Interviewer: What surface does this minibinder cover on its target, an Mss4-like protein from Strongyloidea? Here are the two chains.

Target: MKNFQVNRDDLLNVDDKNWNTIVCRRCGAVIFPEDRVKYVEDYTVELPEMIPGGRGSTNKERISWWWHTKNDKDFDTIGFFWDVIDNKMTLLCGDCEFGPIGLRTMDDKEFWIAVERVRYEDRPRKDPKARPKKAKKQK

Starting binder: QPEIYRLARYYLFSGRLLELVAGNPEIFDAAVEYLREFPPEQRARMLERMRVKEPEHAALKERIVAAAAAQ

Predicted starting complex, target first:
């Protein structure tokens, strides 16, 4: 089905930030509006599997693809939670508490939201700012 | 004091700031000051999402919106 990564370039604008508004998969609350956060793939961790109503799943998923920011003001909605994984604390949807969807440093200065744990609102790529994603990959 | 600023942040991002201010009126000015640090468009979206759980809190939300609308 949909176990494969969505094409990364389809998720980015010309500035290598999120093209789509990023929302909670469960309740649709906006986590990041468009053009806020950068994609990174240099950090891998195991997070508990998200299940409806459960933050205590014993199953774990390896996560390597993230939306990353060093500025908490990039969020519209987020829940700061206190569970500790890999010397970081977890993040949930701020409205419905579905998650974990990401991690933050203990000092609340760096944030990672799992690309695979959120939903993307449709946004047609006919806007001039939807420049070809490959422009940054050509060196 | 510093804890209240951290709580205001957590409550703002979860759409629950009105609950905090209603229960702790002394933090009104600090909450408004923090809201003013956000870009106007983002601030407006966050304020629109504040939950009004009790009807009597609607006036408080309007006070916060007016105070945070910058000057």
């Amino acid at each position: 089905m949909k176990n494969f990564q969505v094409n990364r370039d389809d998720l980015l604008n010309v500035d290598d930030k999120n093209w789509n508004t990023i929302v909670c998969r469960r309740c649709g609350a906006v986590i990041f509006p468009e053009d806020r956060v950068k994609y990174v793939e240099d950090y891998t961790v195991e997070l508990p599997e998200m299940i409806p109503g459960g933050r205590g799943s014993t199953n774990k998923e390896r996560i390597s693809w993230w939306w990353h920011t060093k500025n908490d003001k990039d969020f519209d909605t987020i829940g700061f939670f206190w569970d500790v994984i890999d010397n970081k604390m977890t993040l949930l949807c701020g409205d419905c508490e579905f998650g974990p969807i990401g991690l933050r440093t203990m000092d609340d200065k760096e944030f990672w939201i799992a690309v695979e744990r959120v939903r993307y609102e449709d946004r047609p790529r006919k806007d001039p700012k939807a420049r070809p994603k490959k422009a940054k990959k050509q060196k | 004091q510093p804890e209240i600023y951290r709580l205001a942040r957590y409550y703002l991002f979860s759409g629950r700031l009105l609950e905090l201010v209603a229960g702790n009126p002394e933090i009104f000015d600090a909450a408004v000051e923090y809201l003013r640090e956000f870009p106007p468009e983002q601030r407006a979206r966050m304020l629109e999402r504040m939950r009004v759980k009790e009807p009597e809190h609607a006036a408080l939300k309007e006070r916060i919106v007016a105070a945070a609308a910058a000057q």

Designer: Mostly loops, beside a short helical stretch. The target offers the acidic D72, D76, D95 and D108, the basic R36 and K73, and a hydrophobic patch of F75, I78, F80 and W82. Every structure and outcome here is computed, and none is measured.

Interviewer: Take S14D, in the binder's first helix, where serine rests against target G94.

Designer: The modelled interface deteriorates, and the binder has no dependable placement. Aspartate probably brings unwelcome charge close to target D95.

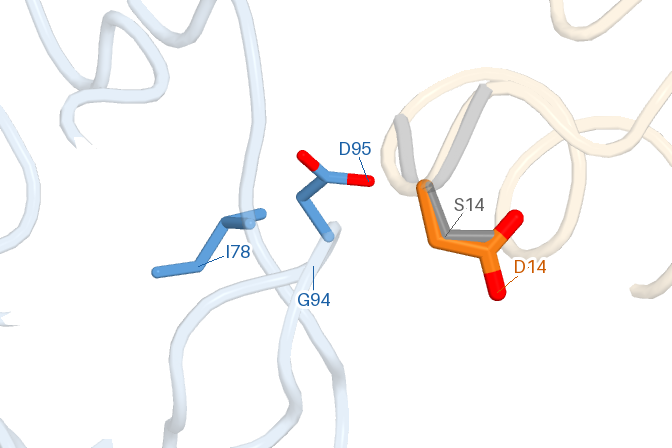
S14D near target I78, G94 and D95, with the old side chain gray, the new one orange and target residues blue. These views use one predicted model apiece and draw its polar contacts as dashes; the text counts only contacts that most of the models share.

Interviewer: What about R49K in helix 4? The arginine hydrogen-bonds to target T77 and the D76 backbone, leans on T77 and forms a salt bridge with D95.

Designer: A predicted loss, with the binding geometry left uncertain. Lysine keeps the charge, but presumably cannot reach several partners at once as arginine's broad guanidinium group does.

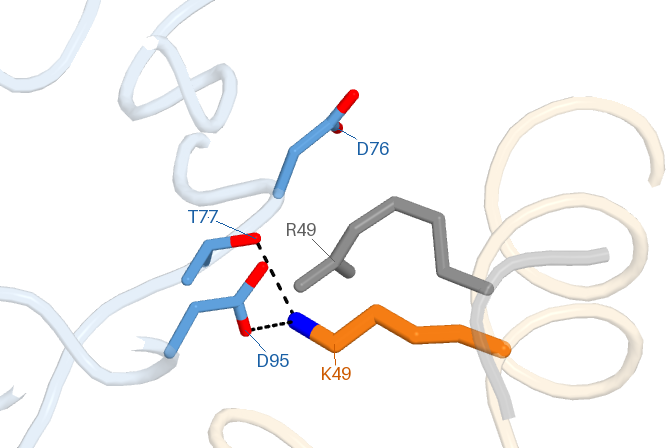
R49K beside target D76, T77 and D95.

Interviewer: In helix 3, binder E37 lies against target K73 in a salt bridge. How does E37K fare?

Designer: It is less likely to bind, by the model, and no clear arrangement emerges. The swap probably turns attraction into repulsion between two lysines.

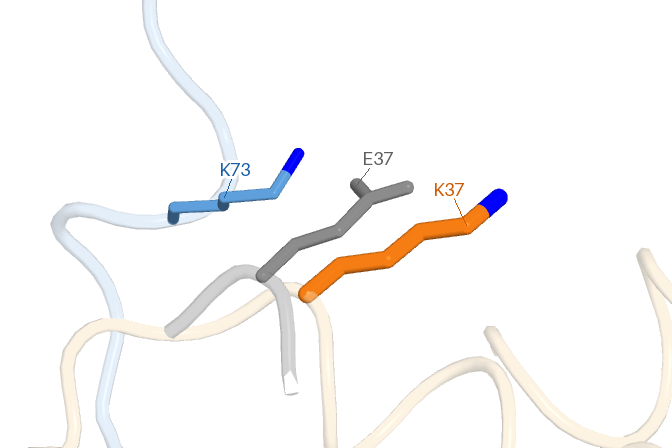
E37K beside target K73.

Interviewer: And E37K/Q42M? Besides that salt bridge, it changes a helix 4 glutamine that hydrogen-bonds to the backbone of target K73 and F75.

Designer: The modelled interface deteriorates sharply, with no reliable docking. This is worse than E37K alone, plausibly because methionine cannot make glutamine's hydrogen bonds.

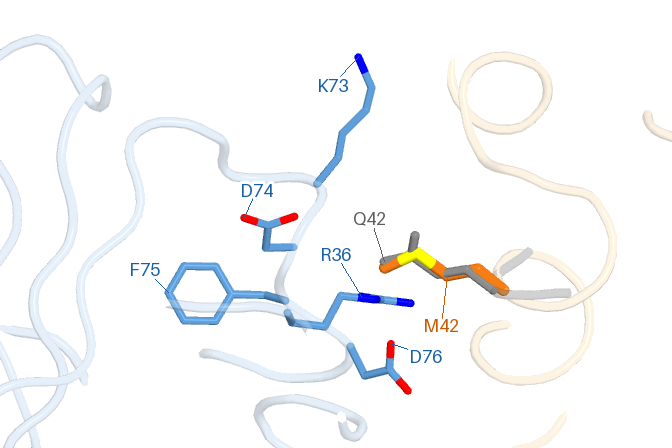
Q42M laid onto the parent's pose, near target K73, F75 and D76.

Interviewer: Then F13H, in helix 1. The phenylalanine nestles among target D72, F75, I78 and F80, and shares a backbone-to-backbone hydrogen bond with I78.

Designer: The modelled interface improves, so this becomes the parent sequence. Histidine keeps the I78 bond and the contacts with F75, I78 and F80, and adds hydrogen bonds to the backbone of D72 and D76. A ring with polar atoms seems to suit a hydrophobic pocket edged by backbone groups.

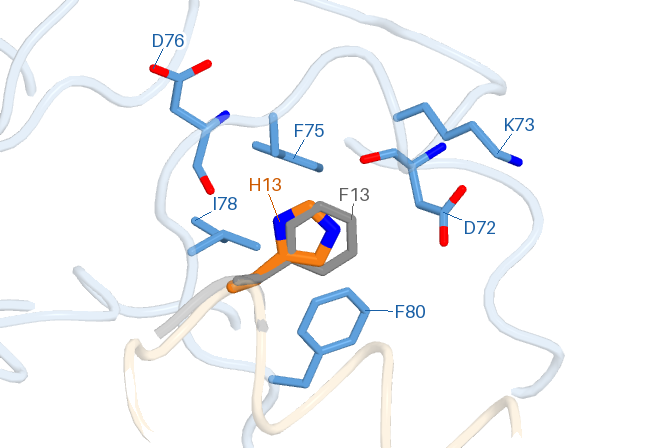
F13H among target D72, F75, D76, I78 and F80.

Interviewer: What does H13Y/A68L do? It replaces that histidine in the pocket, plus a helix 5 alanine with no lasting target contact.

Designer: It gives a predicted gain, and both swaps enter the parent sequence. Tyrosine retains the hydrophobic contacts and the I78 bond, lies against target D72, and hydrogen-bonds to both its side chain and backbone. The bond to the D76 backbone goes, as does one from binder Y34 to D72. L68 makes no steady contact either, so tyrosine is the likelier cause, though this design cannot separate them.

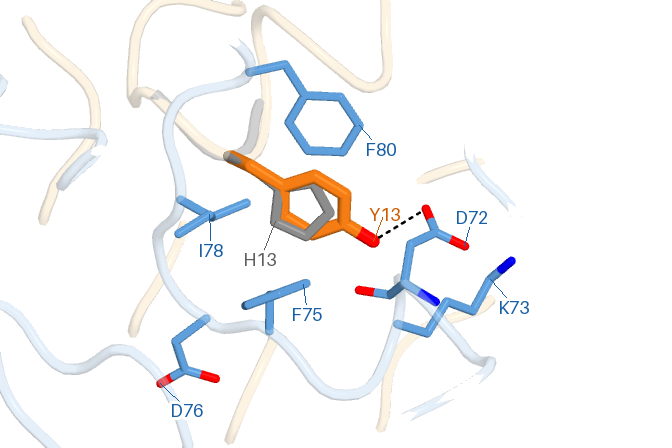
H13Y among target D72, F75, D76, I78 and F80.

Interviewer: Consider R9K/Y13H. Binder R9, in helix 1, now touches target D72 and D108 and forms salt bridges with both, while Y13 fills the pocket and bonds to D72.

Designer: That is a predicted loss. K9 keeps both salt bridges but no longer lies against D108. H13 regains the D76 backbone bond while giving up the D72 side-chain bond. Either smaller residue could be loosening the fit.

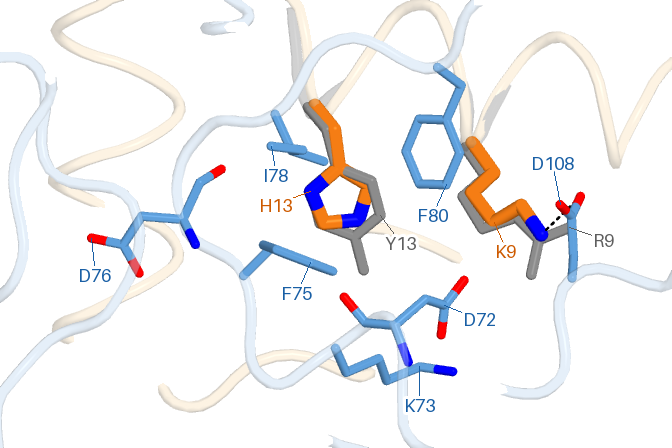
R9K/Y13H with target D72, F75, I78, F80 and D108.

Interviewer: How about R9N/Y34W, changing that bridging arginine and a helix 3 tyrosine that only grazes target D72?

Designer: The design is far less likely to bind, by the model, and its position on the target is unresolved. Neutral asparagine cannot form the salt bridges, and tryptophan may crowd the interface edge. Their shares are unknown.

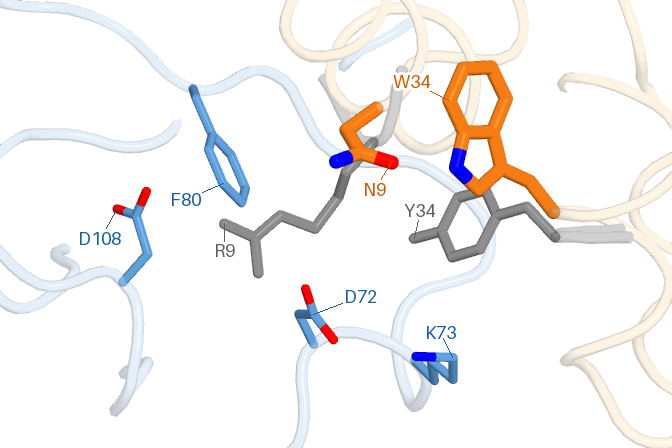
R9N/Y34W near target D72, K73, F80 and D108.

Interviewer: Binder Y10, also in helix 1, sits against target F80 and W82 and hydrogen-bonds to D108. What happens with Y10N?

Designer: A large predicted loss. Asparagine still touches F80, but the W82 contact and D108 bond disappear. It seems too short for a site where tyrosine covers aromatic surface and delivers a hydroxyl to an acid.

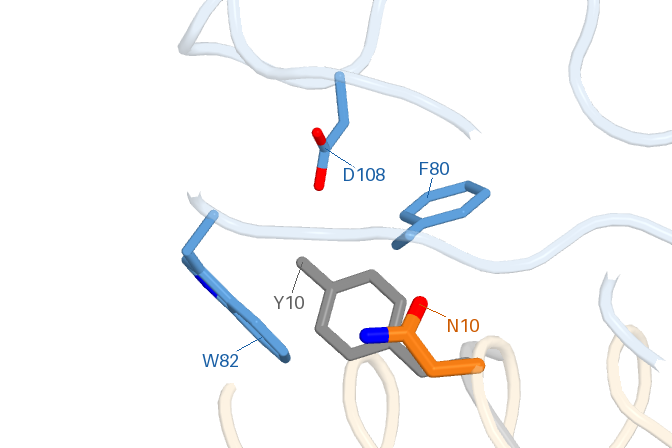
Y10N beside target F80, W82 and D108.

Interviewer: Take F38Y/R45L. Binder F38, in a loop, rests on target K73, and R45, in helix 4, pairs with target D76.

Designer: The modelled interface deteriorates badly, leaving no trustworthy placement. Leucine cannot sustain the salt bridge, which is a plausible cause, although the added hydroxyl at 38 may also matter.

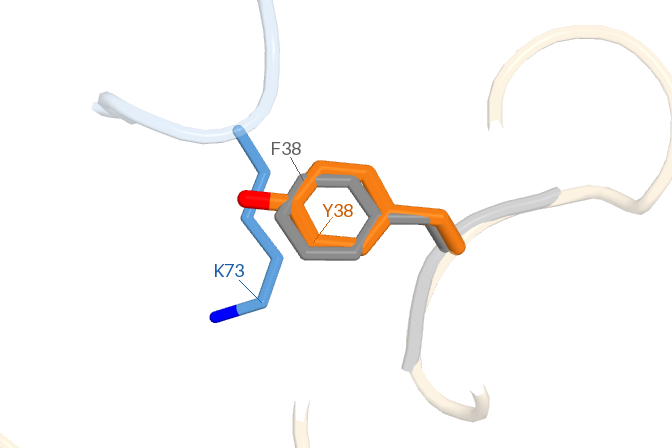
F38Y laid onto the parent's pose, beside target K73.

Interviewer: And R45H/M46L? That changes the same partner of target D76, along with the neighbouring methionine, which lies against D76.

Designer: The predicted loss is large, and the chains find no settled fit. Histidine is shorter than arginine and mostly uncharged, while branched leucine may fit less well than flexible methionine. Neither swap is isolated.

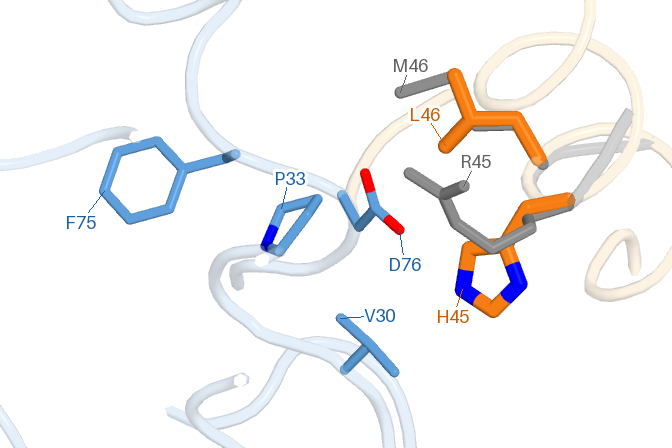
R45H/M46L laid onto the parent's pose, near target P33, F75 and D76.

Interviewer: What of Y13H/P39E, replacing the pocket tyrosine that bonds to target D72 and a loop proline with no stable target contact?

Designer: The modelled interface holds about level, and the parent sequence stays. H13 again trades the D72 side-chain bond for one to the D76 backbone, while E39 forms a salt bridge with target R36. A small cost and a small benefit might cancel, or both swaps may matter little.

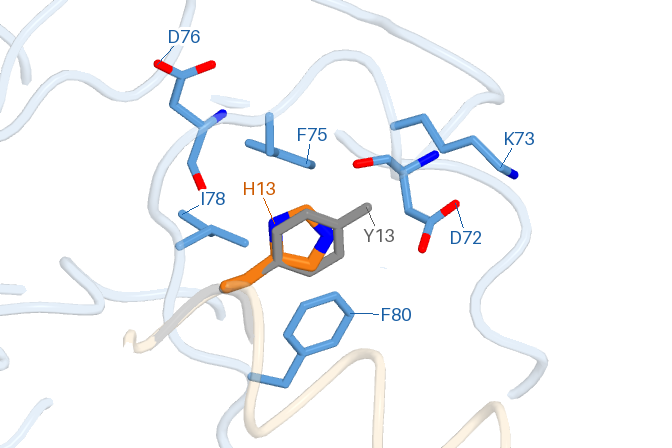
Y13H among target D72, F75, D76, I78 and F80.

Interviewer: Then Y34D/R45E, at the tyrosine skimming target D72 and the arginine paired with target D76?

Designer: By the model, it is much less likely to bind, and no convincing complex forms. Each swap puts an acid near a target acid, so repulsion is a reasonable guess. Every design replacing R45 so far suffers, though always with a second swap present.

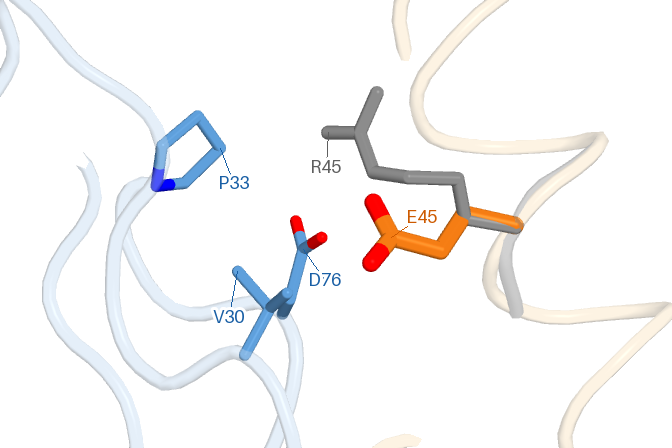
R45E laid onto the parent's pose, near target V30, P33 and D76.

Interviewer: How does Y13N/F38K turn out? The old rings occupy the target's pocket and cover its K73, respectively.

Designer: The modelled interface deteriorates severely, and the docking is uncertain. Asparagine probably underfills a pocket that accepts three different rings, and the new lysine may repel K73. Either could account for it.

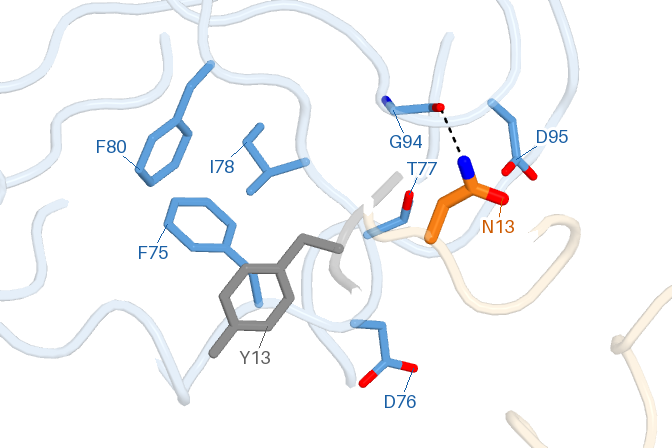
Y13N near target F75, D76, I78 and F80.

Interviewer: And Q42E, at the glutamine bonded to the backbone of target K73 and F75?

Designer: A large predicted loss, with no well-defined pose. Glutamate has nearly the same shape, but lacks the amide's hydrogen-bond donor. It would likely face backbone carbonyls with a negative charge, in an already acidic region.

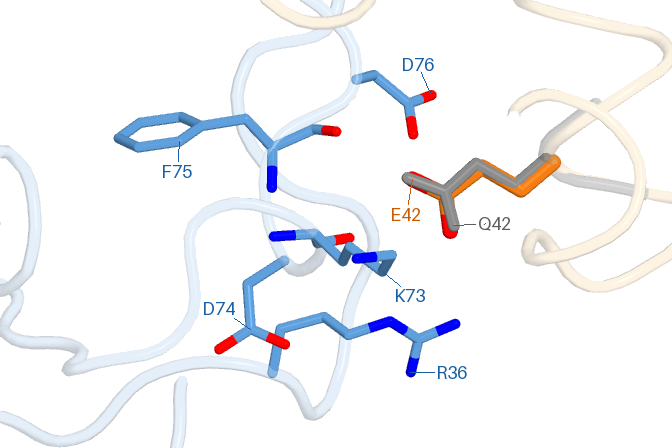
Q42E laid onto the parent's pose, near target K73, D74, F75 and D76.

Interviewer: What about S14T/P39E, changing the serine against target G94 and the loop proline that has no persistent contact?

Designer: This design is more likely to bind, by the model, and both swaps are carried forward. T14 still rests on G94, and here E39 has no steady partner, so the contacts do not explain the gain. Threonine's extra methyl may fit more snugly, but neither swap can claim the credit.

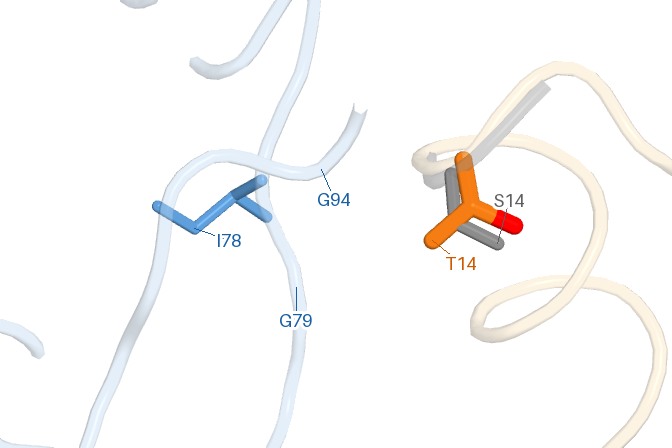
S14T beside target I78, G79 and G94.

Interviewer: Which design comes out best overall?

Designer: That one, carrying F13Y/S14T/P39E/A68L relative to the start. It shows a large predicted gain over the starting binder, and its interface is modelled with confidence.

Final binder: QPEIYRLARYYLYTGRLLELVAGNPEIFDAAVEYLREFEPEQRARMLERMRVKEPEHAALKERIVAALAAQ

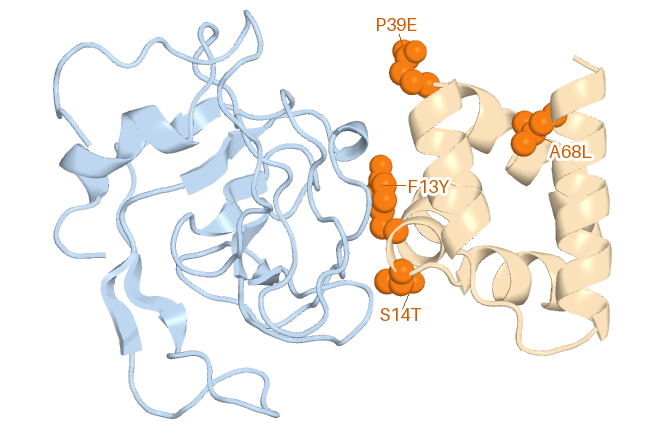
The whole final complex, with the target pale blue, the binder pale orange and side chains that differ from the start as orange spheres.

Interviewer: So what does this target want from a binder?

Designer: In the binder's first helix, the predictions favor rings with polar groups: tyrosine at 10, covering target F80 and W82 and reaching D108, and tyrosine or histidine at 13, among target F75, I78 and F80. Position 14 suits a small neutral residue against G94.

Around that core, they favor arginines facing the target's acids: R9 toward D72 and D108, R45 toward D76, and R49 toward D95 and the polar groups of D76 and T77. The evidence is cleanest at 49, where even lysine falls short. Binder Q42 is best left an amide for the target's backbone, and E37 an acid for target K73, with F38 alongside.

They disfavor shrinking the rings at 10 and 13 to asparagine, putting acids at 14, 42 or probably 45, and presenting positive charge to the target's K73.